Tuning a nanobody against a PBP family phospholipid-binding protein

The target is a phospholipid-binding protein of the PBP family, or possibly one domain of it: MASMTLTSPAFQPNEKIPPRYTCDGDNINPPLHIHDVPLGTRSLALIVDDPDAPKGTWTHWIVWNINPRTPEIAENTVPRESYAGKNTWHRNSYGGPCPPSGTHHYFFKLYALDTVPELAGNASREQLEEAMEGHVVATAELVGLYGRA

The starting binder is a nanobody of 125 residues: QVQLVESGGGLVQTGGSLRLSCAASGRTSSIYAMGWFRQAPGKEREFVSSIYMSGGYTFYANSVKGRFTISRDNAKNTVYLQMNSLKAEDTAVYYCAALKSLLFDFKKAERYDYWGQGTQVTVSS

Predicted complex (target, then binder):
């Protein structure tokens, strides 16, 4: 049975994220491909985080109001008409993997919503999660690894 | 509709080991992740370790990395916490918890949907 999936042409699930998309390279978001979004979805949201971070889960990117028919998010791109909110560095942008030690898991989490969140463009992850609560109709995840040598 | 039952707590000397178990029953196919939290007297409940039910990814609080290992037995719907090299600061009530949803930060206790009764771990010198 087909269900929503999230993939990247730059790395396979559980593979190392290329340095280009990390603090050791250009520090830009990787390209992402979106498949099998449920019919009736009103918008998509994306949360990228690192649950292995020493000070607690570190949010690298949040994006909402992504068109449900969007087939891909190109590298170094916030989709047209979507918003990027505050990450844990308090920036409205993608921040790439930069683990202080060891190899960390980086979760790219995609949410299909039956609503369109009405949030300011500088909204926090907590504000986004509050707006999504009760409205998520499907999820997908892509996990990449990164460790600095 | 998920019940969690912990076991394996007790008294142990510094440097010793204990293995905690958490047996899940009921509608276990709806569980996304299971984990362990602990609460020492006068302190807030804190994250210890978790495991994704799909994919088997594991996570640890910094204070326990290298000493504690979380694992699961799918056939028994049971999650284990192997605690080695125990220290006095590990003394706490240990709670098993289960999470139904990917949506939220799984290290935050308030996001967990099901909780066990807790099992006491006491580390003495």
């Amino acid at each position: 049975m087909a269900s929503m999936t999230l993939t990247s042409p730059a790395f396979q699930p559980n593979e190392k994220i290329p340095p280009r998309y990390t603090c050791d390279g250009d520090n830009i978001n990787p390209p992402l491909h979106i498949h099998d979004v449920p019919l009736g979805t009103r918008s998509l949201a994306l949360i990228v985080d690192d649950p292995d971070a020493p000070k607690g889960t570190w949010t690298h990117w949040i994006v909402w109001n992504i068109n449900p028919r969007t087939p891909e998010i190109a590298e170094n791109t916030v989709p047209r008409e979507s918003y990027a909110g505050k990450n844990t560095w308090h920036r409205n942008s993608y921040g790439g993997p930069c683990p202080p030690s060891g190899t960390h898991h980086y979760f790219f989490k995609l949410y299909a919503l039956d609503t369109v969140p009405e949030l300011a463009g500088n909204a926090s992850r907590e504000q986004l999660e509050e707006a999504m609560e009760g409205h998520v109709v499907a999820t997908a995840e892509l996990v990449g690894l990164y460790g600095r040598a | 509709q998920v019940q969690l039952v912990e076991s394996g707590g007790g008294l142990v000397q510094t440097g010793g080991s204990l293995r905690l178990s958490c047996a899940a029953s009921g509608r276990t196919s709806s569980i996304y992740a299971m984990g362990w939290f602990r609460q020492a007297p006068g302190k807030e409940r804190e994250f210890v370790s978790s495991i994704y039910m799909s994919g088997g990814y594991t996570f640890y609080a910094n204070s326990v990395k290298g000493r504690f290992t979380i694992s699961r037995d799918n056939a028994k719907n049971t999650v284990y916490l192997q605690m080695n090299s125990l220290k006095a600061e590990d003394t706490a009530v240990y709670y098993c918890a289960a999470l139904k949803s990917l949506l939220f930060d799984f290290k935050k206790a308030e996001r967990y949907d099901y909780w066990g009764q807790g099992t006491q771990v006491t580390v003495s010198s």

Numbering runs sequentially along each chain, with no antibody scheme. All the structures here are predictions, and each mutation's effect on binding is computed from them rather than measured.

The site spans target strands bearing H105, F107, Y111 and E141, a loop from P51 to T57, and an acidic helix around E129. From the nanobody's CDR2, Y52, Y57 and F59 gather around target F107. In CDR3, L102 and L103 lie on the strands, F104 meets the helix, and D105, F106 and K107 reach the loop.

We begin with two binder mutations, Y to R at position 57 and D to N at position 105, and the design ranks worse. The tyrosine hydrogen bonds to target N14 and rests against H105, F107 and V143, while the aspartate hydrogen bonds to target T57. The variant has no reliable pose, so its contacts are unknown, and either mutation could be responsible. The starting design remains the current lead.

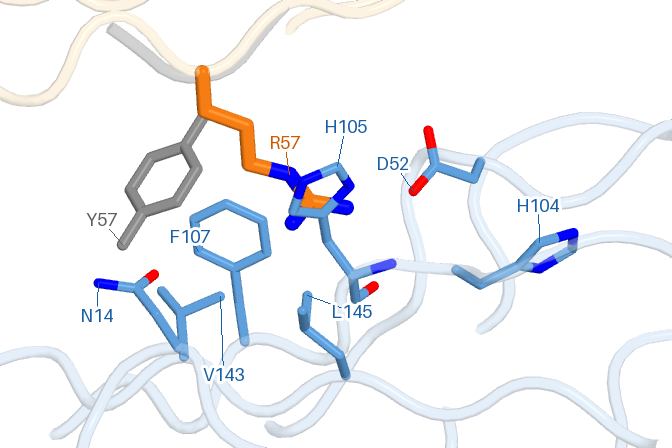
Y to R at position 57, overlaid on the earlier pose, with the old side chain gray, the new one orange and target residues including N14, H105 and F107 blue. In every panel, a dashed line is a polar contact in that particular model; the text counts only contacts that most of the models share.

Changing F to V at position 104 weakens the modelled interaction. The phenylalanine lies against target E129, whose side chain offers a short hydrocarbon stretch below its charge. Valine cannot be placed with confidence, but it may be too short to reach that surface.

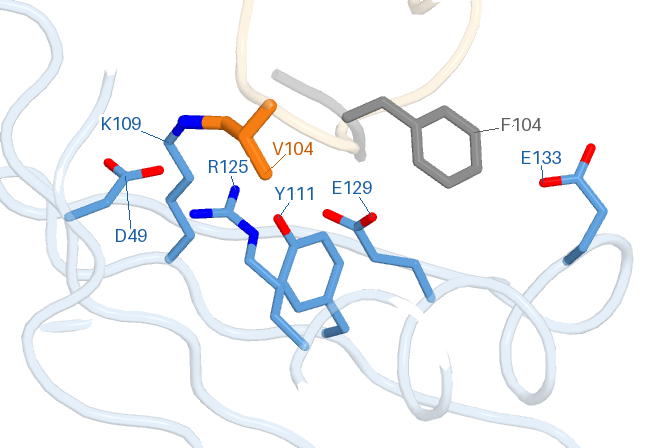
F to V at position 104, near target Y111, R125, E129 and E133.

The next step makes D to N at position 105 alone, and it ranks worse. Asparagine is about the size of aspartate and could in principle still hydrogen bond to target T57, yet the predicted complex becomes uncertain. That suggests the charged carboxylate, a better hydrogen bond acceptor, matters here.

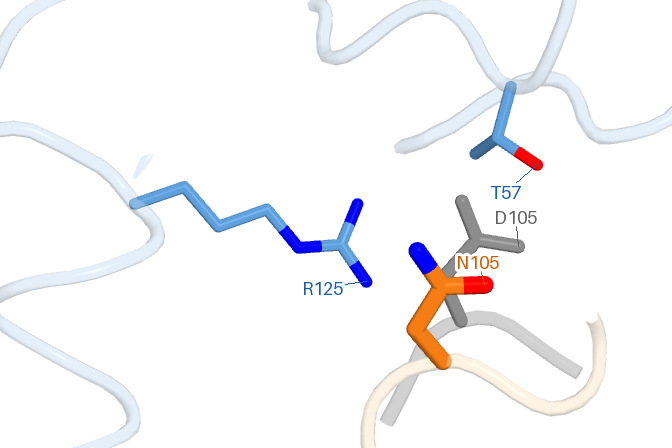
D to N at position 105, beside target T57 and R125.

With F to L at position 59, the modelled interaction gets weaker. The ring sits between the target's loop and strands, touching P51, D52, H105 and F107. Leucine is hydrophobic too, but probably lacks the breadth to span that gap. Its own placement is unresolved.

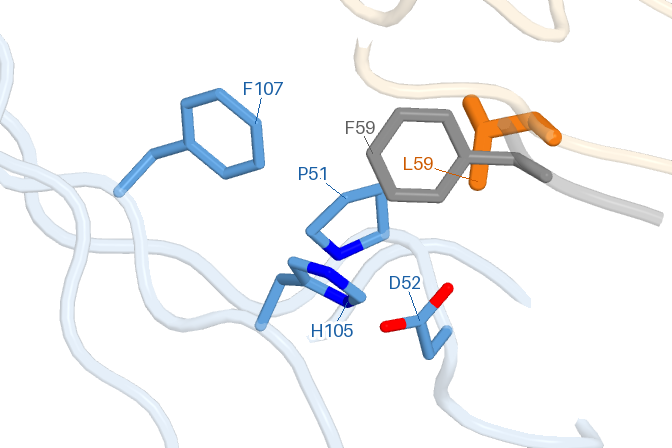
F to L at position 59, among target P51, D52, H105 and F107.

Pairing F to H at position 59 with D to N at position 105 ranks worse, and yields no dependable pose. Histidine offers a smaller, more polar ring where phenylalanine meets target P51 and F107. Since the asparagine already does harm alone, the histidine's share cannot be read from this result.

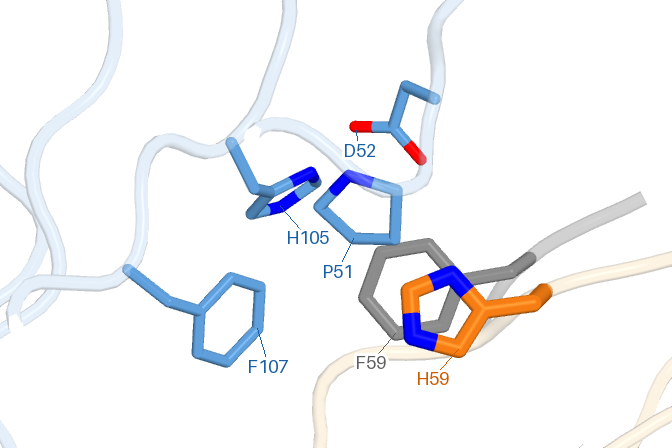
F to H at position 59, with target P51, D52, H105 and F107.

Next comes D to T at position 105, which ranks below the current lead. Threonine has a hydroxyl that might replace aspartate's hydrogen bond to target T57, but no trustworthy structure shows it doing so. Being polar is apparently not enough.

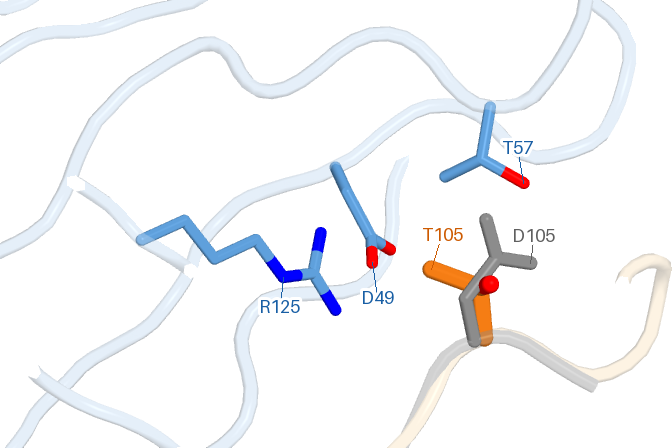
D to T at position 105, near target D49, T57 and R125.

Mutating D to G at position 105 gives a weaker modelled interaction and leaves the pose in doubt. Glycine has no side chain to bond with or lean on target T57, and its flexibility may also loosen CDR3.

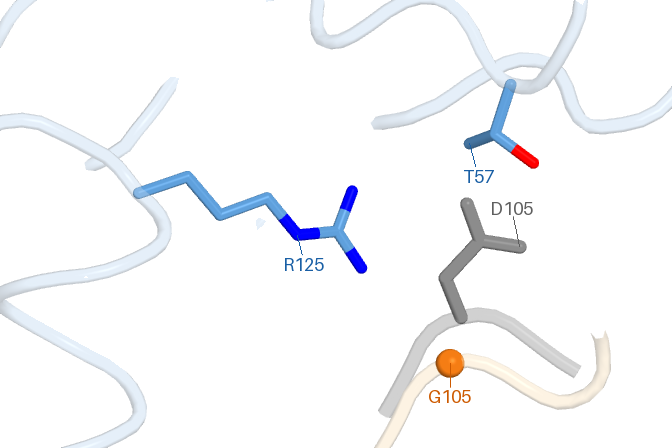
D to G at position 105, alongside target T57 and R125.

The following step combines Y to R at position 57 with L to F at position 102, and ranks worse. A flexible cation replaces the ring lying on target H105, F107 and V143, and a bulkier group replaces the leucine against target K109 and T139. Either might fit poorly, but the prediction is too uncertain to show how.

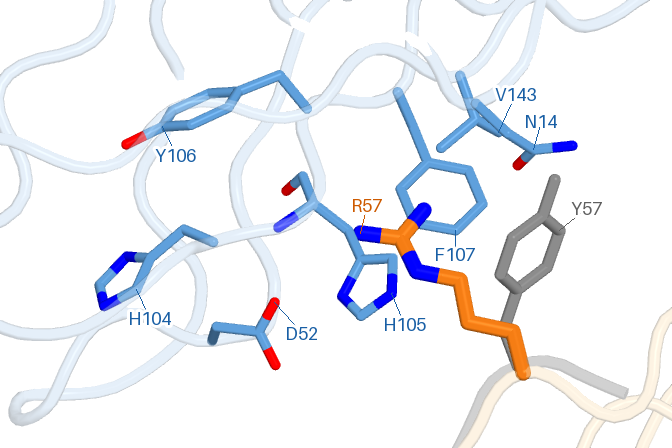
Y to R at position 57, overlaid on the earlier pose near target N14, H105, F107 and V143.

Making Y to R at position 52 together with F to I at position 106 strengthens the modelled interaction. Where the tyrosine rested on target F107, the arginine forms a salt bridge with target E141. The isoleucine only grazes target P51, which the phenylalanine lay against.

Other contacts shift too. Binder L102 now touches target Y111, and binder L103 reaches target E129. Meanwhile binder F59 leaves target H105, binder K107 stops packing against target P51, and binder R111 loses its salt bridge to target E129. The new charge pair is a plausible source of the gain, but neither mutation is tested alone. Both carry forward in the current lead.

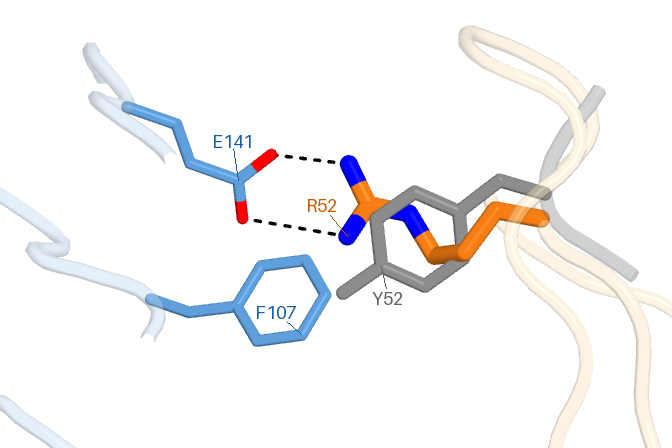
Y to R at position 52, beside target F107 and E141.

On this background, F to L at position 104 ranks far worse. In the current lead the ring lies across target E129 and E133, while the leucine variant has no convincing pose. As with valine, a smaller aliphatic group seems a poor substitute for a broad, flat face.

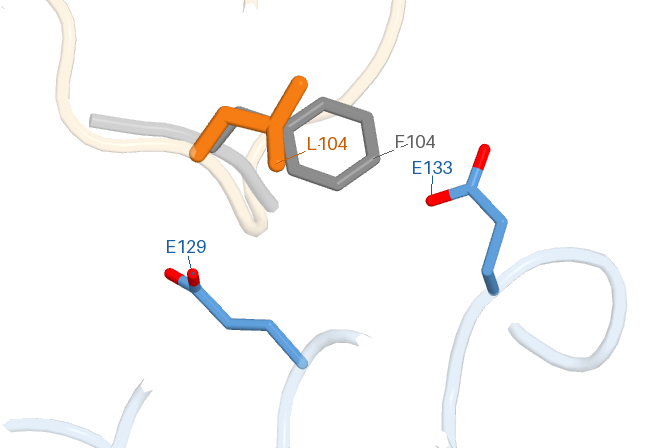
F to L at position 104, with target E129 and E133.

The modelled interaction becomes much weaker with Y to M at position 57. Methionine lacks both the hydroxyl suited to hydrogen bonding with target N14 and the ring that covers H105, F107 and V143. Either loss could matter, and the variant's uncertain structure does not separate them.

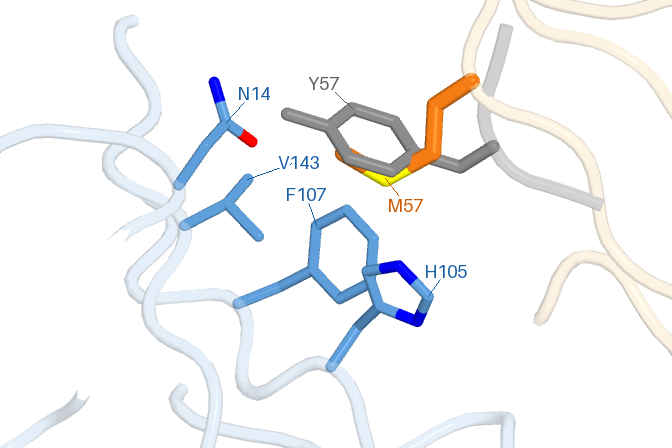
Y to M at position 57, among target N14, H105, F107 and V143.

Another step joins L to F at position 103 with I to R at position 106, and ranks far worse, with no reliable placement. The leucine nestles among target Y111, E129, M132 and E133, where a ring may be too large. The isoleucine has little contact to lose, though arginine would bring length and charge near target P51. The fault could lie with either or both.

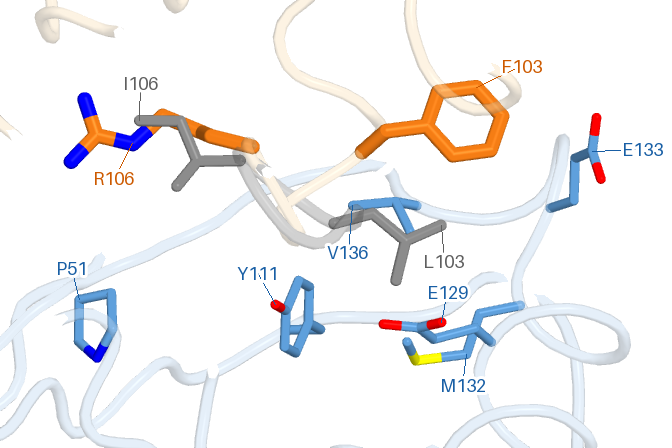
L to F at position 103 and I to R at position 106, near target P51, Y111, E129, M132 and E133.

With L to P at position 102, the modelled interaction gets much stronger. The leucine touches target K109, Y111 and T139, and its backbone hydrogen bonds to Y111. Proline keeps only the backbone bond, so the contacts do not explain the gain. One possibility is that its ring, which restricts backbone rotation, holds CDR3 in a shape that suits the site. P102 joins the current lead.

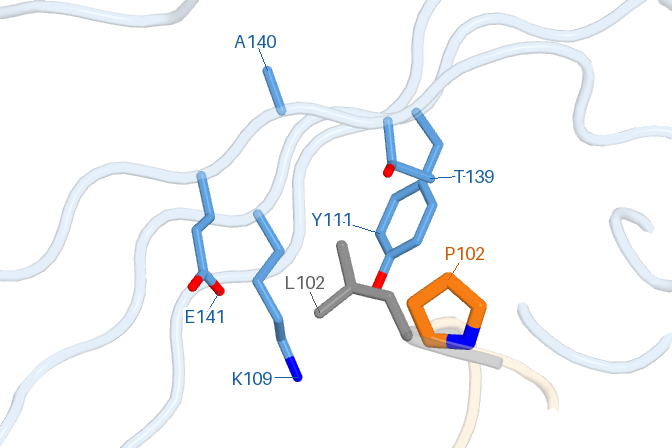
L to P at position 102, near target K109, Y111 and T139.

Changing F to S at position 104 ranks far worse, and the complex is no longer confidently predicted. A polar residue might seem a natural neighbour for target E129 and E133, but serine offers little of the surface that phenylalanine lays across them. Together with valine and leucine, it points to a need for a large side chain here.

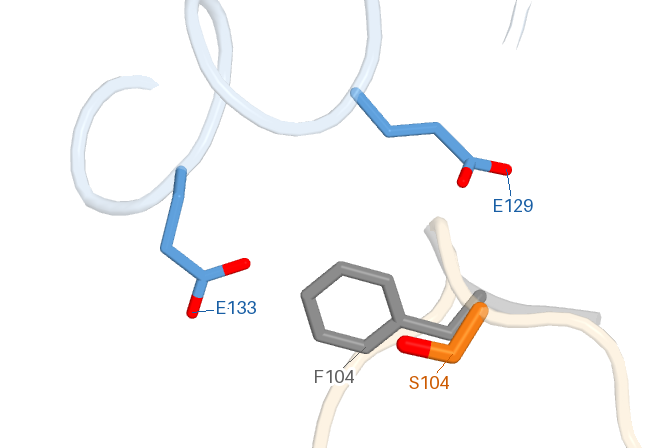
F to S at position 104, beside target E129 and E133.

Combining F to Y at position 59 with F to L at position 104 greatly weakens the modelled interaction. Tyrosine adds a hydroxyl to the ring that meets target P51, D52 and F107, though the new contacts cannot be determined. The leucine was very costly alone in an earlier step, so this says little about the tyrosine.

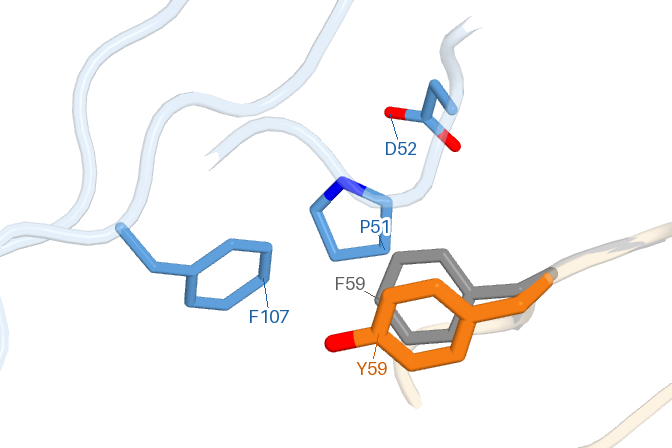
F to Y at position 59, overlaid on the earlier pose near target P51, D52 and F107.

Mutating L to I at position 103 ranks better and is kept. Both isomers touch target Y111, E129, M132 and E133, while the neighbouring binder P102 now settles against target T139. Isoleucine branches closer to the backbone, which may adjust how this stretch of CDR3 sits without adding bulk.

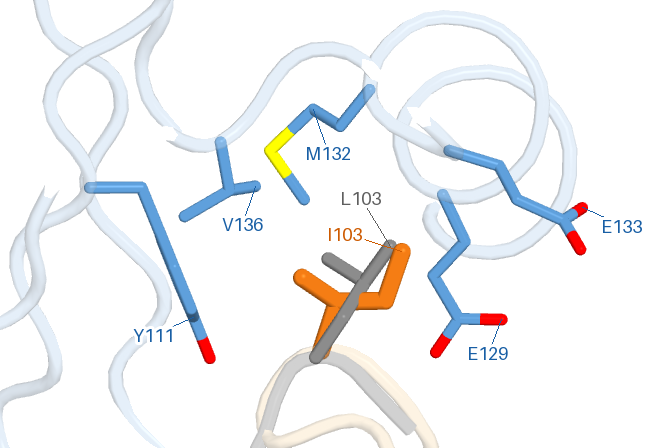
L to I at position 103, among target Y111, E129, M132 and E133.

The best design carries R52, P102, I103 and I106, and ranks far better than the start: QVQLVESGGGLVQTGGSLRLSCAASGRTSSIYAMGWFRQAPGKEREFVSSIRMSGGYTFYANSVKGRFTISRDNAKNTVYLQMNSLKAEDTAVYYCAALKSPIFDIKKAERYDYWGQGTQVTVSS

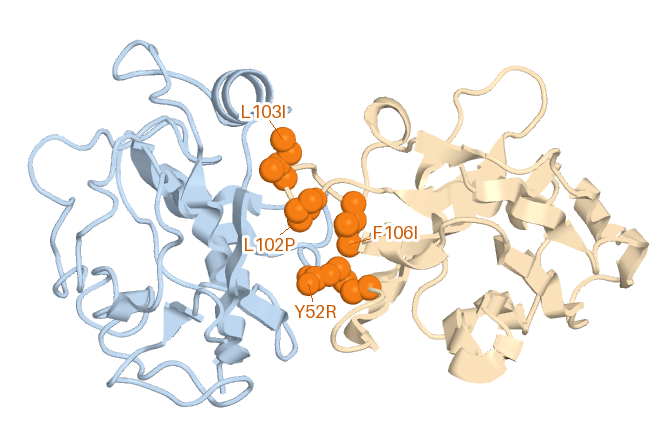
The whole final complex, with the target pale blue, the binder pale orange and side chains that differ from the start as orange spheres.

For this target, the predictions favor a binder whose CDR2 brings aromatic rings to the strands and nearby loop. Binder Y57 hydrogen bonds to target N14 and covers H105, F107 and V143, while binder F59 spans target P51, D52 and F107. Arginine at position 52 complements target E141, although its benefit is seen only together with isoleucine at 106.

In CDR3, they favor proline at 102, with its backbone bonded to target Y111, and a compact, branched isoleucine at 103 between that tyrosine and the helix. Position 104 calls for phenylalanine across target E129 and E133, and position 105 for aspartate bonded to target T57. Binder K107 adds a hydrogen bond to the backbone of target P51, and binder R111 a salt bridge to target E133, though neither position is varied.

The mutations to avoid, by these predictions, are those that trade the rings at 57, 59 or 104 for smaller, nonaromatic side chains, or replace the aspartate at 105 with a neutral residue, even one of nearly the same shape.